Student: The target is the DRBM domain of Ribonuclease 3 from Rhodobacter capsulatus: DPKTALQEWAQARGLPPPRYETLGRDGPDHAPQFRIAVVLASGETEEAQAGSKRNAEQAAAKALLERLER

The starting nanobody, numbered sequentially along its chain, is: QVQLQESGGGLVQPGGSLRLSCAASGSILSFYFVGWYRQPPGKQREWVATITRAGETYYADSVKGRFAISRDNAKNTVYLQMNDLKPEDTAVYYCNALSVLRQSWGQGTQVTVSS

A model of the two together, with the target as the first chain:
């Protein structure tokens, strides 16, 4: 689970838990697209879009983890 | 736009103490994370300490047990108490306020730890 893995990455480094924020909502009501960003206290951030806030948060966390693990 | 101004840097001997202050022009509670970074000579800026909106404190391993971050919400000011200073703590220290959409940096204050 990317959100859990990102939280563990942060905890291992002494950082606070990541913060997620909805940046916007697009599309028709029956097929919405939510834009979510995640930020770490160390300054890294990523965005993602998905059809639900939960899925967008997971996608943002996954993208940030992939960048951090490189 | 919130502006940040650091003060309290200076020259100190190893084992000494300094207290840095970061005064904000507006409410620091509008940010998720407020804290301190430092840039040692010839190195990249690195995270030092954070206080969250809820008041929880977090520290980099290299300063844990020696540094303490705190804040005064009425004064919109964040502090970094630095004890048992070492030459490797020499850096420009920057105050930072961070949310997803906004990030503010101070101008920096020099801390030099040398005999």
């Amino acid at each position: 689970d990317p959100k859990t893995a990102l939280q563990e990455w942060a905890q291992a480094r002494g950082l606070p838990p990541p913060r997620y924020e909805t940046l916007g909502r697009d599309g028709p009501d029956h097929a919405p697209q939510f834009r979510i960003a995640v930020v770490l206290a160390s300054g890294e951030t990523e965005e993602a879009q998905a059809g639900s806030k939960r899925n967008a948060e997971q996608a943002a966390a996954k993208a940030l983890l992939e960048r951090l693990e490189r | 736009q919130v502006q940040l101004q650091e003060s309290g840097g200076g020259l100190v001997q190893p084992g000494g103490s300094l207290r840095l202050s970061c005064a904000a022009s507006g409410s620091i509670l509008s940010f998720y994370f407020v804290g301190w970074y430092r840039q040692p000579p010839g190195k990249q800026r690195e995270w030092v300490a954070t206080i969250t909106r809820a008041g929880e404190t977090y520290y980099a391993d290299s300063v844990k047990g020696r540094f303490a971050i705190s804040r005064d919400n009425a004064k919109n000011t964040v502090y970094l108490q630095m004890n048992d200073l070492k030459p490797e703590d020499t850096a420009v220290y920057y105050c930072n306020a961070l949310s997803v959409l906004r990030q503010s940096w101070g101008q920096g204050t020099q801390v030099t730890v040398s005999s």

Tutor: Every structure and binding effect here is a computer prediction, not a measurement.

Student: Which direction does binding move with Tyr32→His, Phe33→Ile and Leu98→Arg in the nanobody?

Tutor: Sharply downward, in the prediction. At the start, Tyr32 in CDR1 hydrogen-bonds to target Glu21, and Phe33 nestles among target Pro16, Arg19, Val39, Leu40 and Ala41. Leu98 in CDR3 rests on the same Val39 and Ala41. The mutant cannot be placed reliably, but shrinking Phe33 and bringing a charge to this largely nonpolar patch could both be costly.

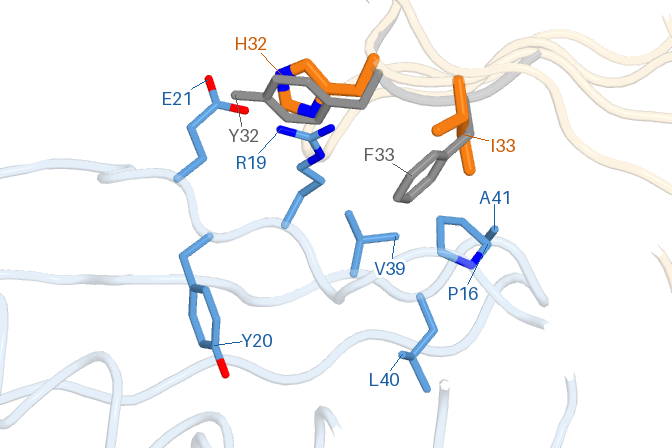
Phe33→Ile and Tyr32→His, overlaid on the earlier pose near target Pro16, Arg19, Glu21 and Val39, with old side chains gray, new ones orange and target residues blue. Throughout, dashed lines are the polar contacts of just the one model drawn; a bond that most other predictions lack is treated as absent in the text.

Student: Would you expect Phe33→Tyr, Thr50→Ser and Leu101→Phe to destabilise the complex?

Tutor: Yes, it is likely destabilised a great deal. In the incumbent, our best design so far, Thr50 in CDR2 touches target Ala41 and Leu101 in CDR3 touches target Leu23. Serine gives up a methyl group, while the other substitutions add bulk. With no trustworthy pose, the cause stays open.

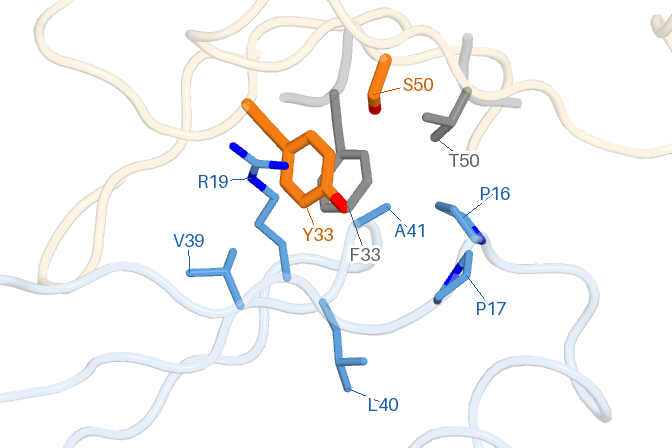
Phe33→Tyr and Thr50→Ser, with target Pro16, Arg19, Val39 and Ala41.

Student: What's the verdict on Tyr32→Trp, Tyr58→Arg and Leu101→Arg?

Tutor: Unfavourable, with weaker predicted binding. Trp32 preserves tyrosine's contacts. In CDR2, Tyr58 lies along the target loop from Gly14 to Pro17, whereas arginine covers only Leu15 and Pro16, though it hydrogen-bonds to the Leu15 backbone. Arg101 trades packing on target Leu23 for a salt bridge to target Glu47, but approaches the like-charged target Arg35. The polar gains may not repay the lost packing.

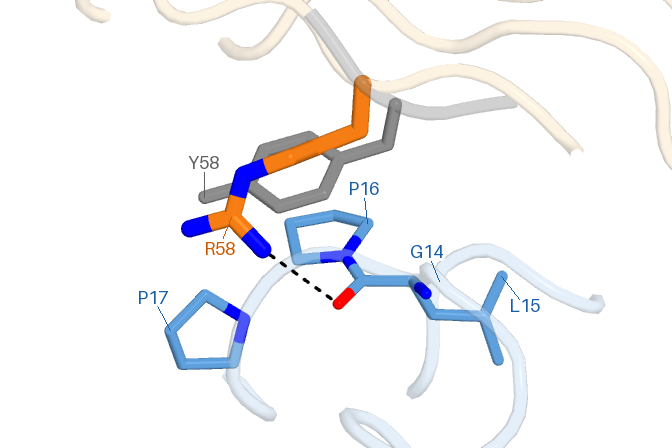
Tyr58→Arg beside the target loop from Gly14 to Pro17.

Student: Does the mutant with Ser30→Arg, Ala54→Ser and Leu98→Ile outperform the incumbent?

Tutor: No, they are predicted to bind alike, so the incumbent stays. Positions 30 and 54 make no lasting contact before or after, and isoleucine, another branched hydrocarbon, keeps leucine's packing on target Val39 and Ala41. Elsewhere, binder Gln103 gains a hydrogen bond to the target Gly43 backbone, binder Val100 leaves target Ala37 and Val39, and binder Arg53 nears target Arg19. These shifts may cancel.

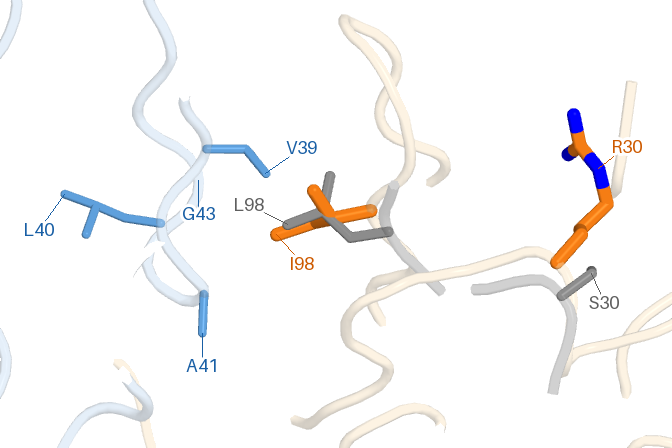
Leu98→Ile and Ser30→Arg, with target Val39, Leu40, Ala41 and Gly43.

Student: Would Tyr32→Trp, Tyr58→Trp and Tyr59→Val hurt the binder's grip?

Tutor: Yes, the model has it weakening. Trp32 still hydrogen-bonds to target Glu21 but no longer packs against it, and Trp58 loses target Gly14. Position 59 only grazes the target either way. The binder's framework Tyr37 also loses its hydrogen bond to the target Gly43 backbone. Larger rings seem to buy no extra contact here.

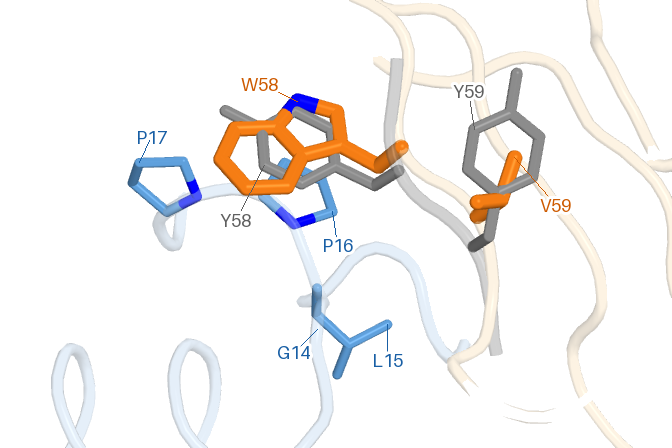
Tyr58→Trp and Tyr59→Val near target Gly14, Leu15, Pro16 and Pro17.

Student: Claim: the mutant with Tyr32→Phe, Phe33→Tyr and Tyr58→Gly binds about as well as the incumbent. True or false?

Tutor: False; its computed binding is far worse, and its position on the target is uncertain. Phe32 lacks the hydroxyl for hydrogen bonding to target Glu21, Tyr33 adds one in a mostly nonpolar site, and Gly58 has no side chain to lay on the target's prolines. Any of these could contribute.

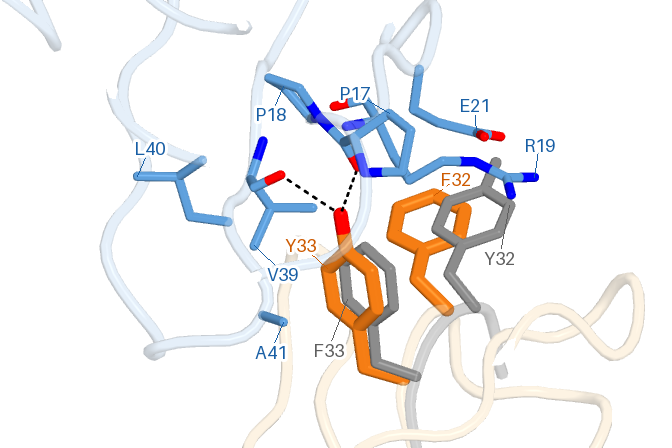
Phe33→Tyr and Tyr32→Phe, with target Arg19, Glu21, Val39 and Ala41.

Student: Which way does binding go with Val34→Leu, Arg53→Asp and Gln103→Asn?

Tutor: Upward, by prediction, making this the new incumbent. Arg53 in CDR2 has no stable contact, but aspartate there forms a salt bridge with target Arg19. That charge reversal is the likeliest explanation, since positions 34 and 103 stay off the target, though it isn't tested alone. Among other shifts, binder Thr50 now packs on target Pro16, and binder Tyr37 lets go of target Ser42.

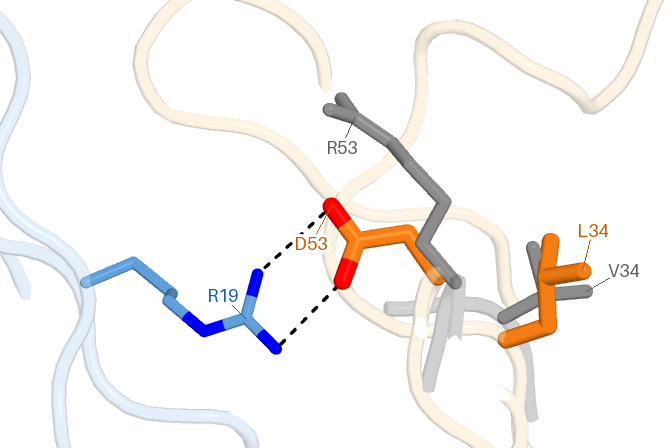
Arg53→Asp and Val34→Leu, with target Arg19.

Student: Should Tyr32→Ser, Tyr58→Lys and Leu98→Pro destabilise that complex?

Tutor: Yes, it is likely much less stable. Ser32 hydrogen-bonds to target Arg19 instead of Glu21, and Pro98 keeps target Ala41 and Gly43 but loses Val39. Proline may also distort CDR3. Lys58 actually adds target Gly14 to tyrosine's contacts, so touching more residues is no guarantee of a better fit.

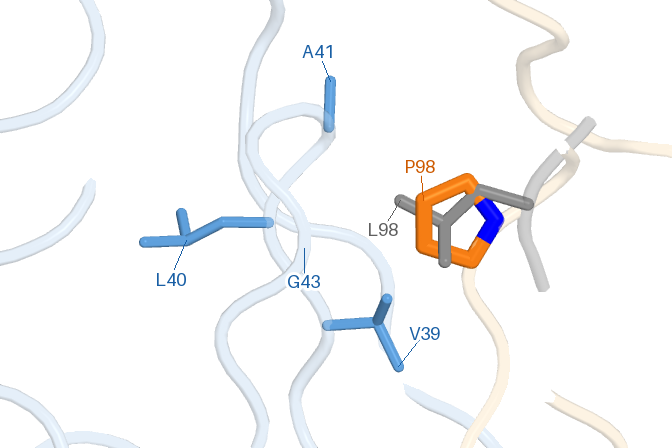
Leu98→Pro beside target Val39, Leu40, Ala41 and Gly43.

Student: How do you judge Leu29→Ser, Asp53→Arg and Leu98→Asn?

Tutor: Very unfavourably: predicted binding is far weaker, and no dependable pose emerges. Leu29 has no regular contact to lose. Restoring Arg53 removes the acidic partner of target Arg19, while Asn98 puts a polar amide where leucine covers target Val39, Ala41 and Gly43. Both are plausible costs.

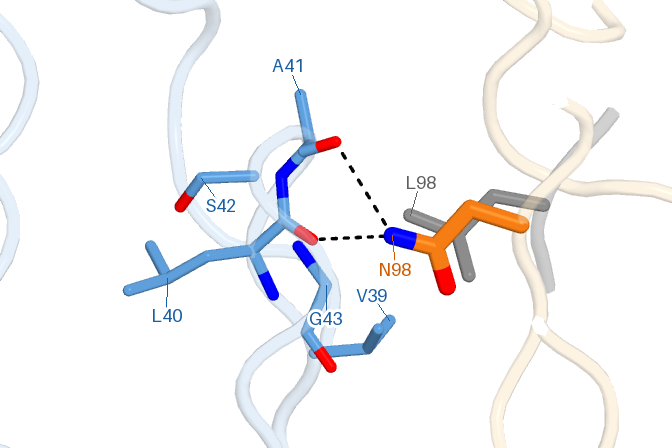
Leu98→Asn near the target stretch from Val39 to Gly43.

Student: Does the mutant with Phe33→Ala, Thr50→Val and Tyr59→Phe beat the incumbent?

Tutor: No, it is expected to bind far worse. Thr50, on target Pro16, and Tyr59, just brushing target Gly14, each lose a hydroxyl. Ala33 gives up the entire ring that spans target Pro16, Arg19 and Val39 through Ala41. I suspect that gap most, but there is no reliable pose to check.

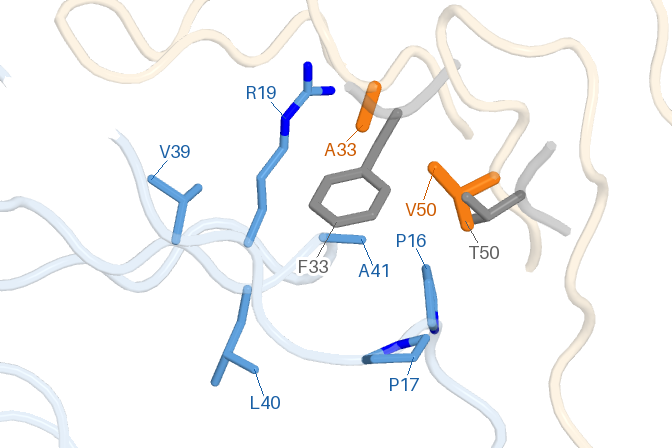
Phe33→Ala and Thr50→Val, with target Pro16, Arg19, Val39 and Ala41.

Student: Would Leu98→Asn, Ser99→Leu and Val100→Arg loosen the grip?

Tutor: Yes, severely, according to the model. Asn98 only skims the surface that leucine packs against, and Leu99 loses serine's faint touch on target Val39. Arg100 gains a salt bridge to target Glu21 but abandons valine's contacts with target Ala37 and Val39. A salt bridge seems poor compensation for uncovering this nonpolar strand.

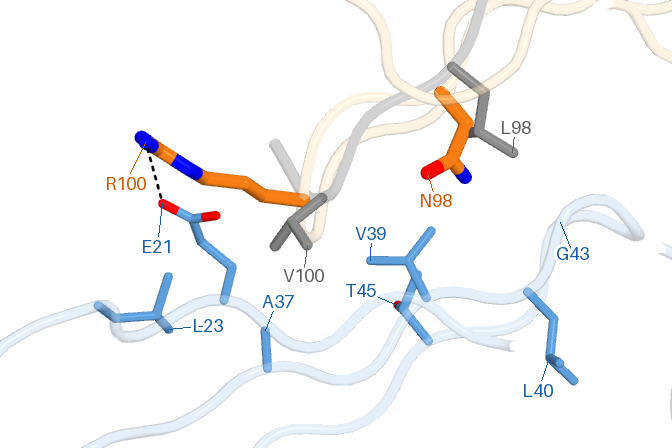
Val100→Arg and Leu98→Asn, with target Glu21, Ala37, Val39 and Gly43.

Student: True or false: the mutant with Leu29→Ser, Leu101→His and Arg102→Glu binds about as well as the incumbent?

Tutor: False; it is predicted to bind better and becomes the incumbent. Leu101 by now has no consistent contact, whereas histidine there hydrogen-bonds to target Glu21. Positions 29 and 102 stay off the target. The new bond may help without sacrificing packing, though the three substitutions share the credit.

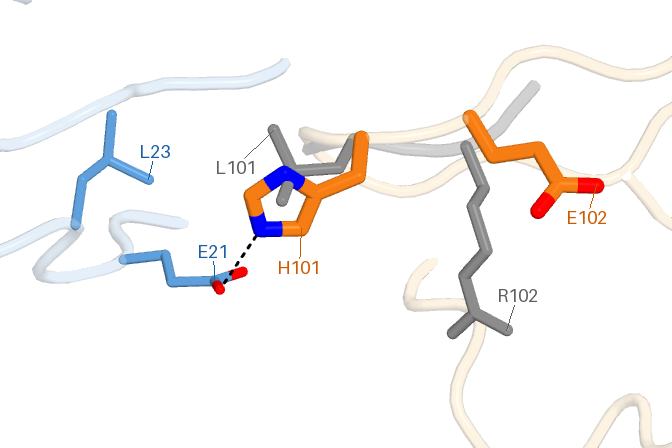
Leu101→His and Arg102→Glu, with target Glu21 and Leu23.

Student: Where does binding head with Gly55→Asp, Leu98→Ile and Ser99→Asn?

Tutor: Upward in the prediction, so these carry forward too. Asp55 makes no lasting contact, Asn99 grazes target Val39 as serine does, and Ile98 keeps only target Ala41. Binder His101 even loses its hydrogen bond. However, binder Glu56 gains a salt bridge to target Arg19, which may help. The substituted residues' own contacts don't explain the improvement.

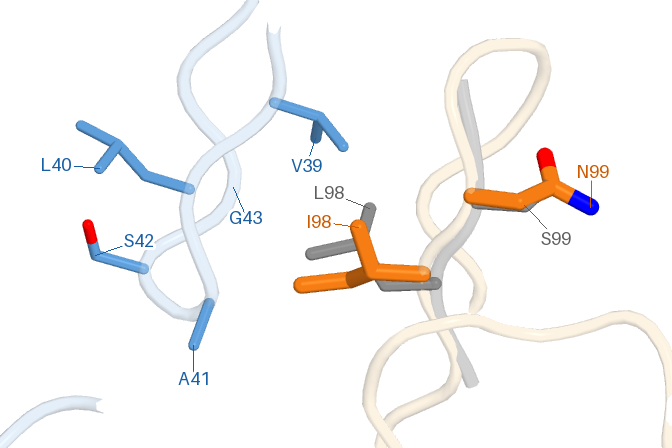
Leu98→Ile and Ser99→Asn near the target stretch from Val39 to Gly43.

Student: Would you expect Tyr32→Arg, Ile98→Trp and Val100→Tyr to destabilise the complex?

Tutor: Yes, it is likely destabilised badly, with no convincing pose. Arg32 puts a positive charge where tyrosine packs on target Arg19, Glu21 and Val39. The two big rings replace compact side chains that sit against target Ala41 and Ala37, so crowding is a possibility.

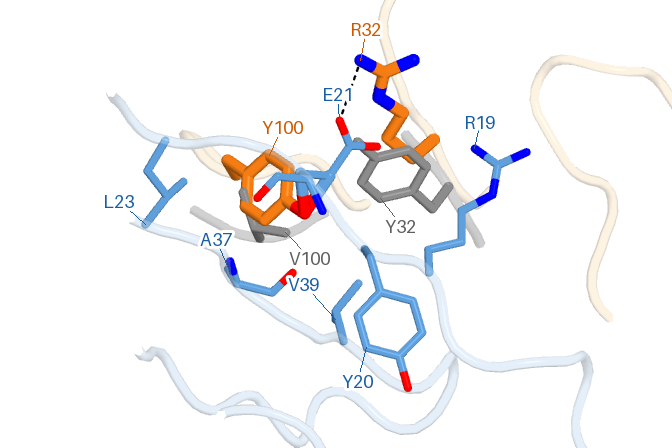
Val100→Tyr and Tyr32→Arg, with target Arg19, Glu21, Ala37 and Val39.

Student: And the verdict on Tyr32→Glu, Tyr58→Thr and Val100→Ile?

Tutor: Unfavourable, with much weaker modelled binding. Glu32 replaces the hydrogen bond to target Glu21 with a probably repulsive pairing of negative charges. Thr58 keeps target Pro16 but loses Leu15. Ile100 retains target Ala37 but exchanges Glu21 and Val39 for Leu23. All three could weaken the fit.

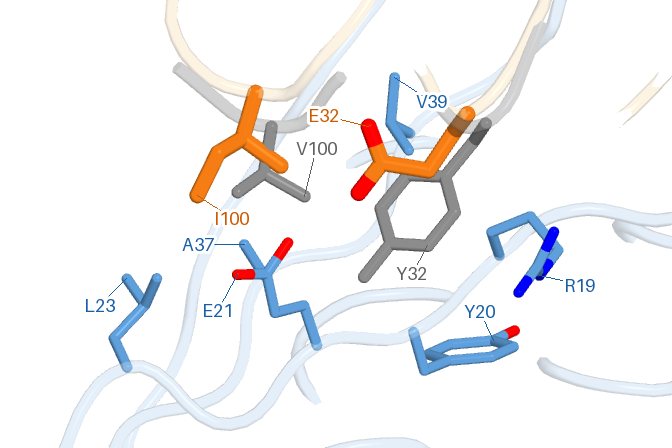
Val100→Ile and Tyr32→Glu, with target Arg19, Glu21, Leu23, Ala37 and Val39.

Student: Does the mutant with Phe33→Tyr, Tyr58→Asn and Asn99→Trp outperform the incumbent?

Tutor: No, it underperforms in predicted binding. Tyr33 keeps phenylalanine's packing and adds hydrogen bonds to the target backbone at Pro17, Arg19 and Val39. Asn58 hydrogen-bonds to the target Gly14 backbone but loses Leu15, and Trp99 still only grazes target Val39. Meanwhile, the salt bridge from binder Glu56 to target Arg19 disappears, and binder Tyr32 and Val100 each lose some packing. Those losses may outweigh the new bonds.

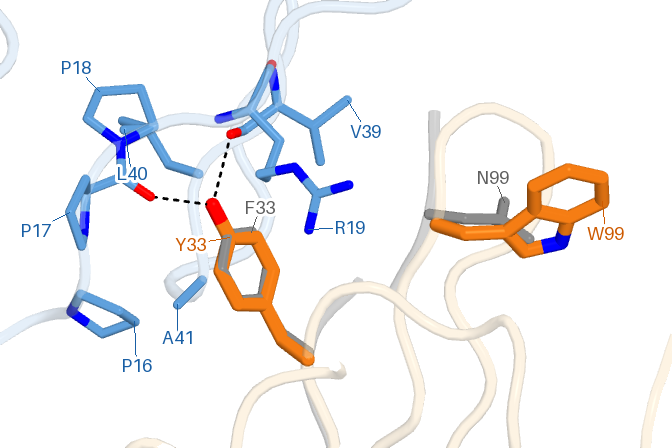
Phe33→Tyr and Asn99→Trp, with target Pro17, Arg19, Val39 and Ala41.

Student: Which design comes out best overall?

Tutor: The standing incumbent, with a confidently modelled interface and far better predicted binding than the start. It carries Leu29→Ser, Val34→Leu, Arg53→Asp, Gly55→Asp, Leu98→Ile, Ser99→Asn, Leu101→His, Arg102→Glu and Gln103→Asn.

Its sequence is: QVQLQESGGGLVQPGGSLRLSCAASGSISSFYFLGWYRQPPGKQREWVATITDADETYYADSVKGRFAISRDNAKNTVYLQMNDLKPEDTAVYYCNAINVHENSWGQGTQVTVSS

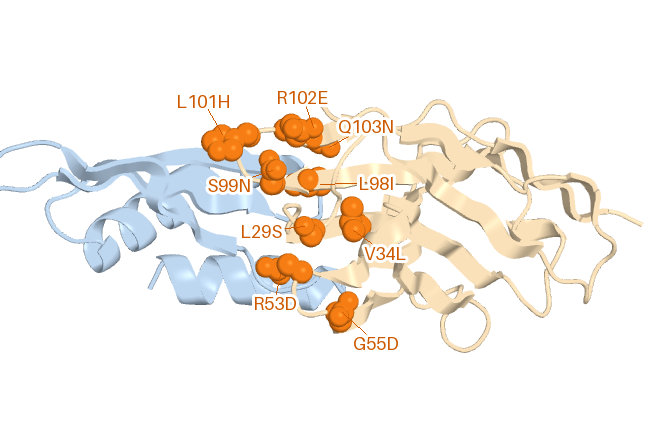
The whole final complex, with the target pale blue, the binder pale orange and side chains that differ from the start as orange spheres.

Student: So what does this target want from a binder?

Tutor: The predictions favour close nonpolar packing with acidic side chains beside it. On the binder, keep Phe33 against target Pro16, Arg19 and Val39 through Ala41, and Tyr32 hydrogen-bonded to target Glu21. Cover the target's Gly14 to Pro16 loop with Trp47 and Tyr58, helped by Thr50 and Thr52, and keep Tyr37 bonded to the target Ala41 backbone. In CDR3, use leucine or isoleucine at 98 and valine at 100. In CDR2, Asp53 and Glu56 suit target Arg19.

Avoid polar residues, proline or large rings at binder position 98, an acid at 32 facing target Glu21, and trading packing for new polar bonds. Every mutant that replaces Tyr32, Phe33, Tyr58 or Val100 is predicted to bind worse. Because substitutions always come in groups, these preferences remain inferences.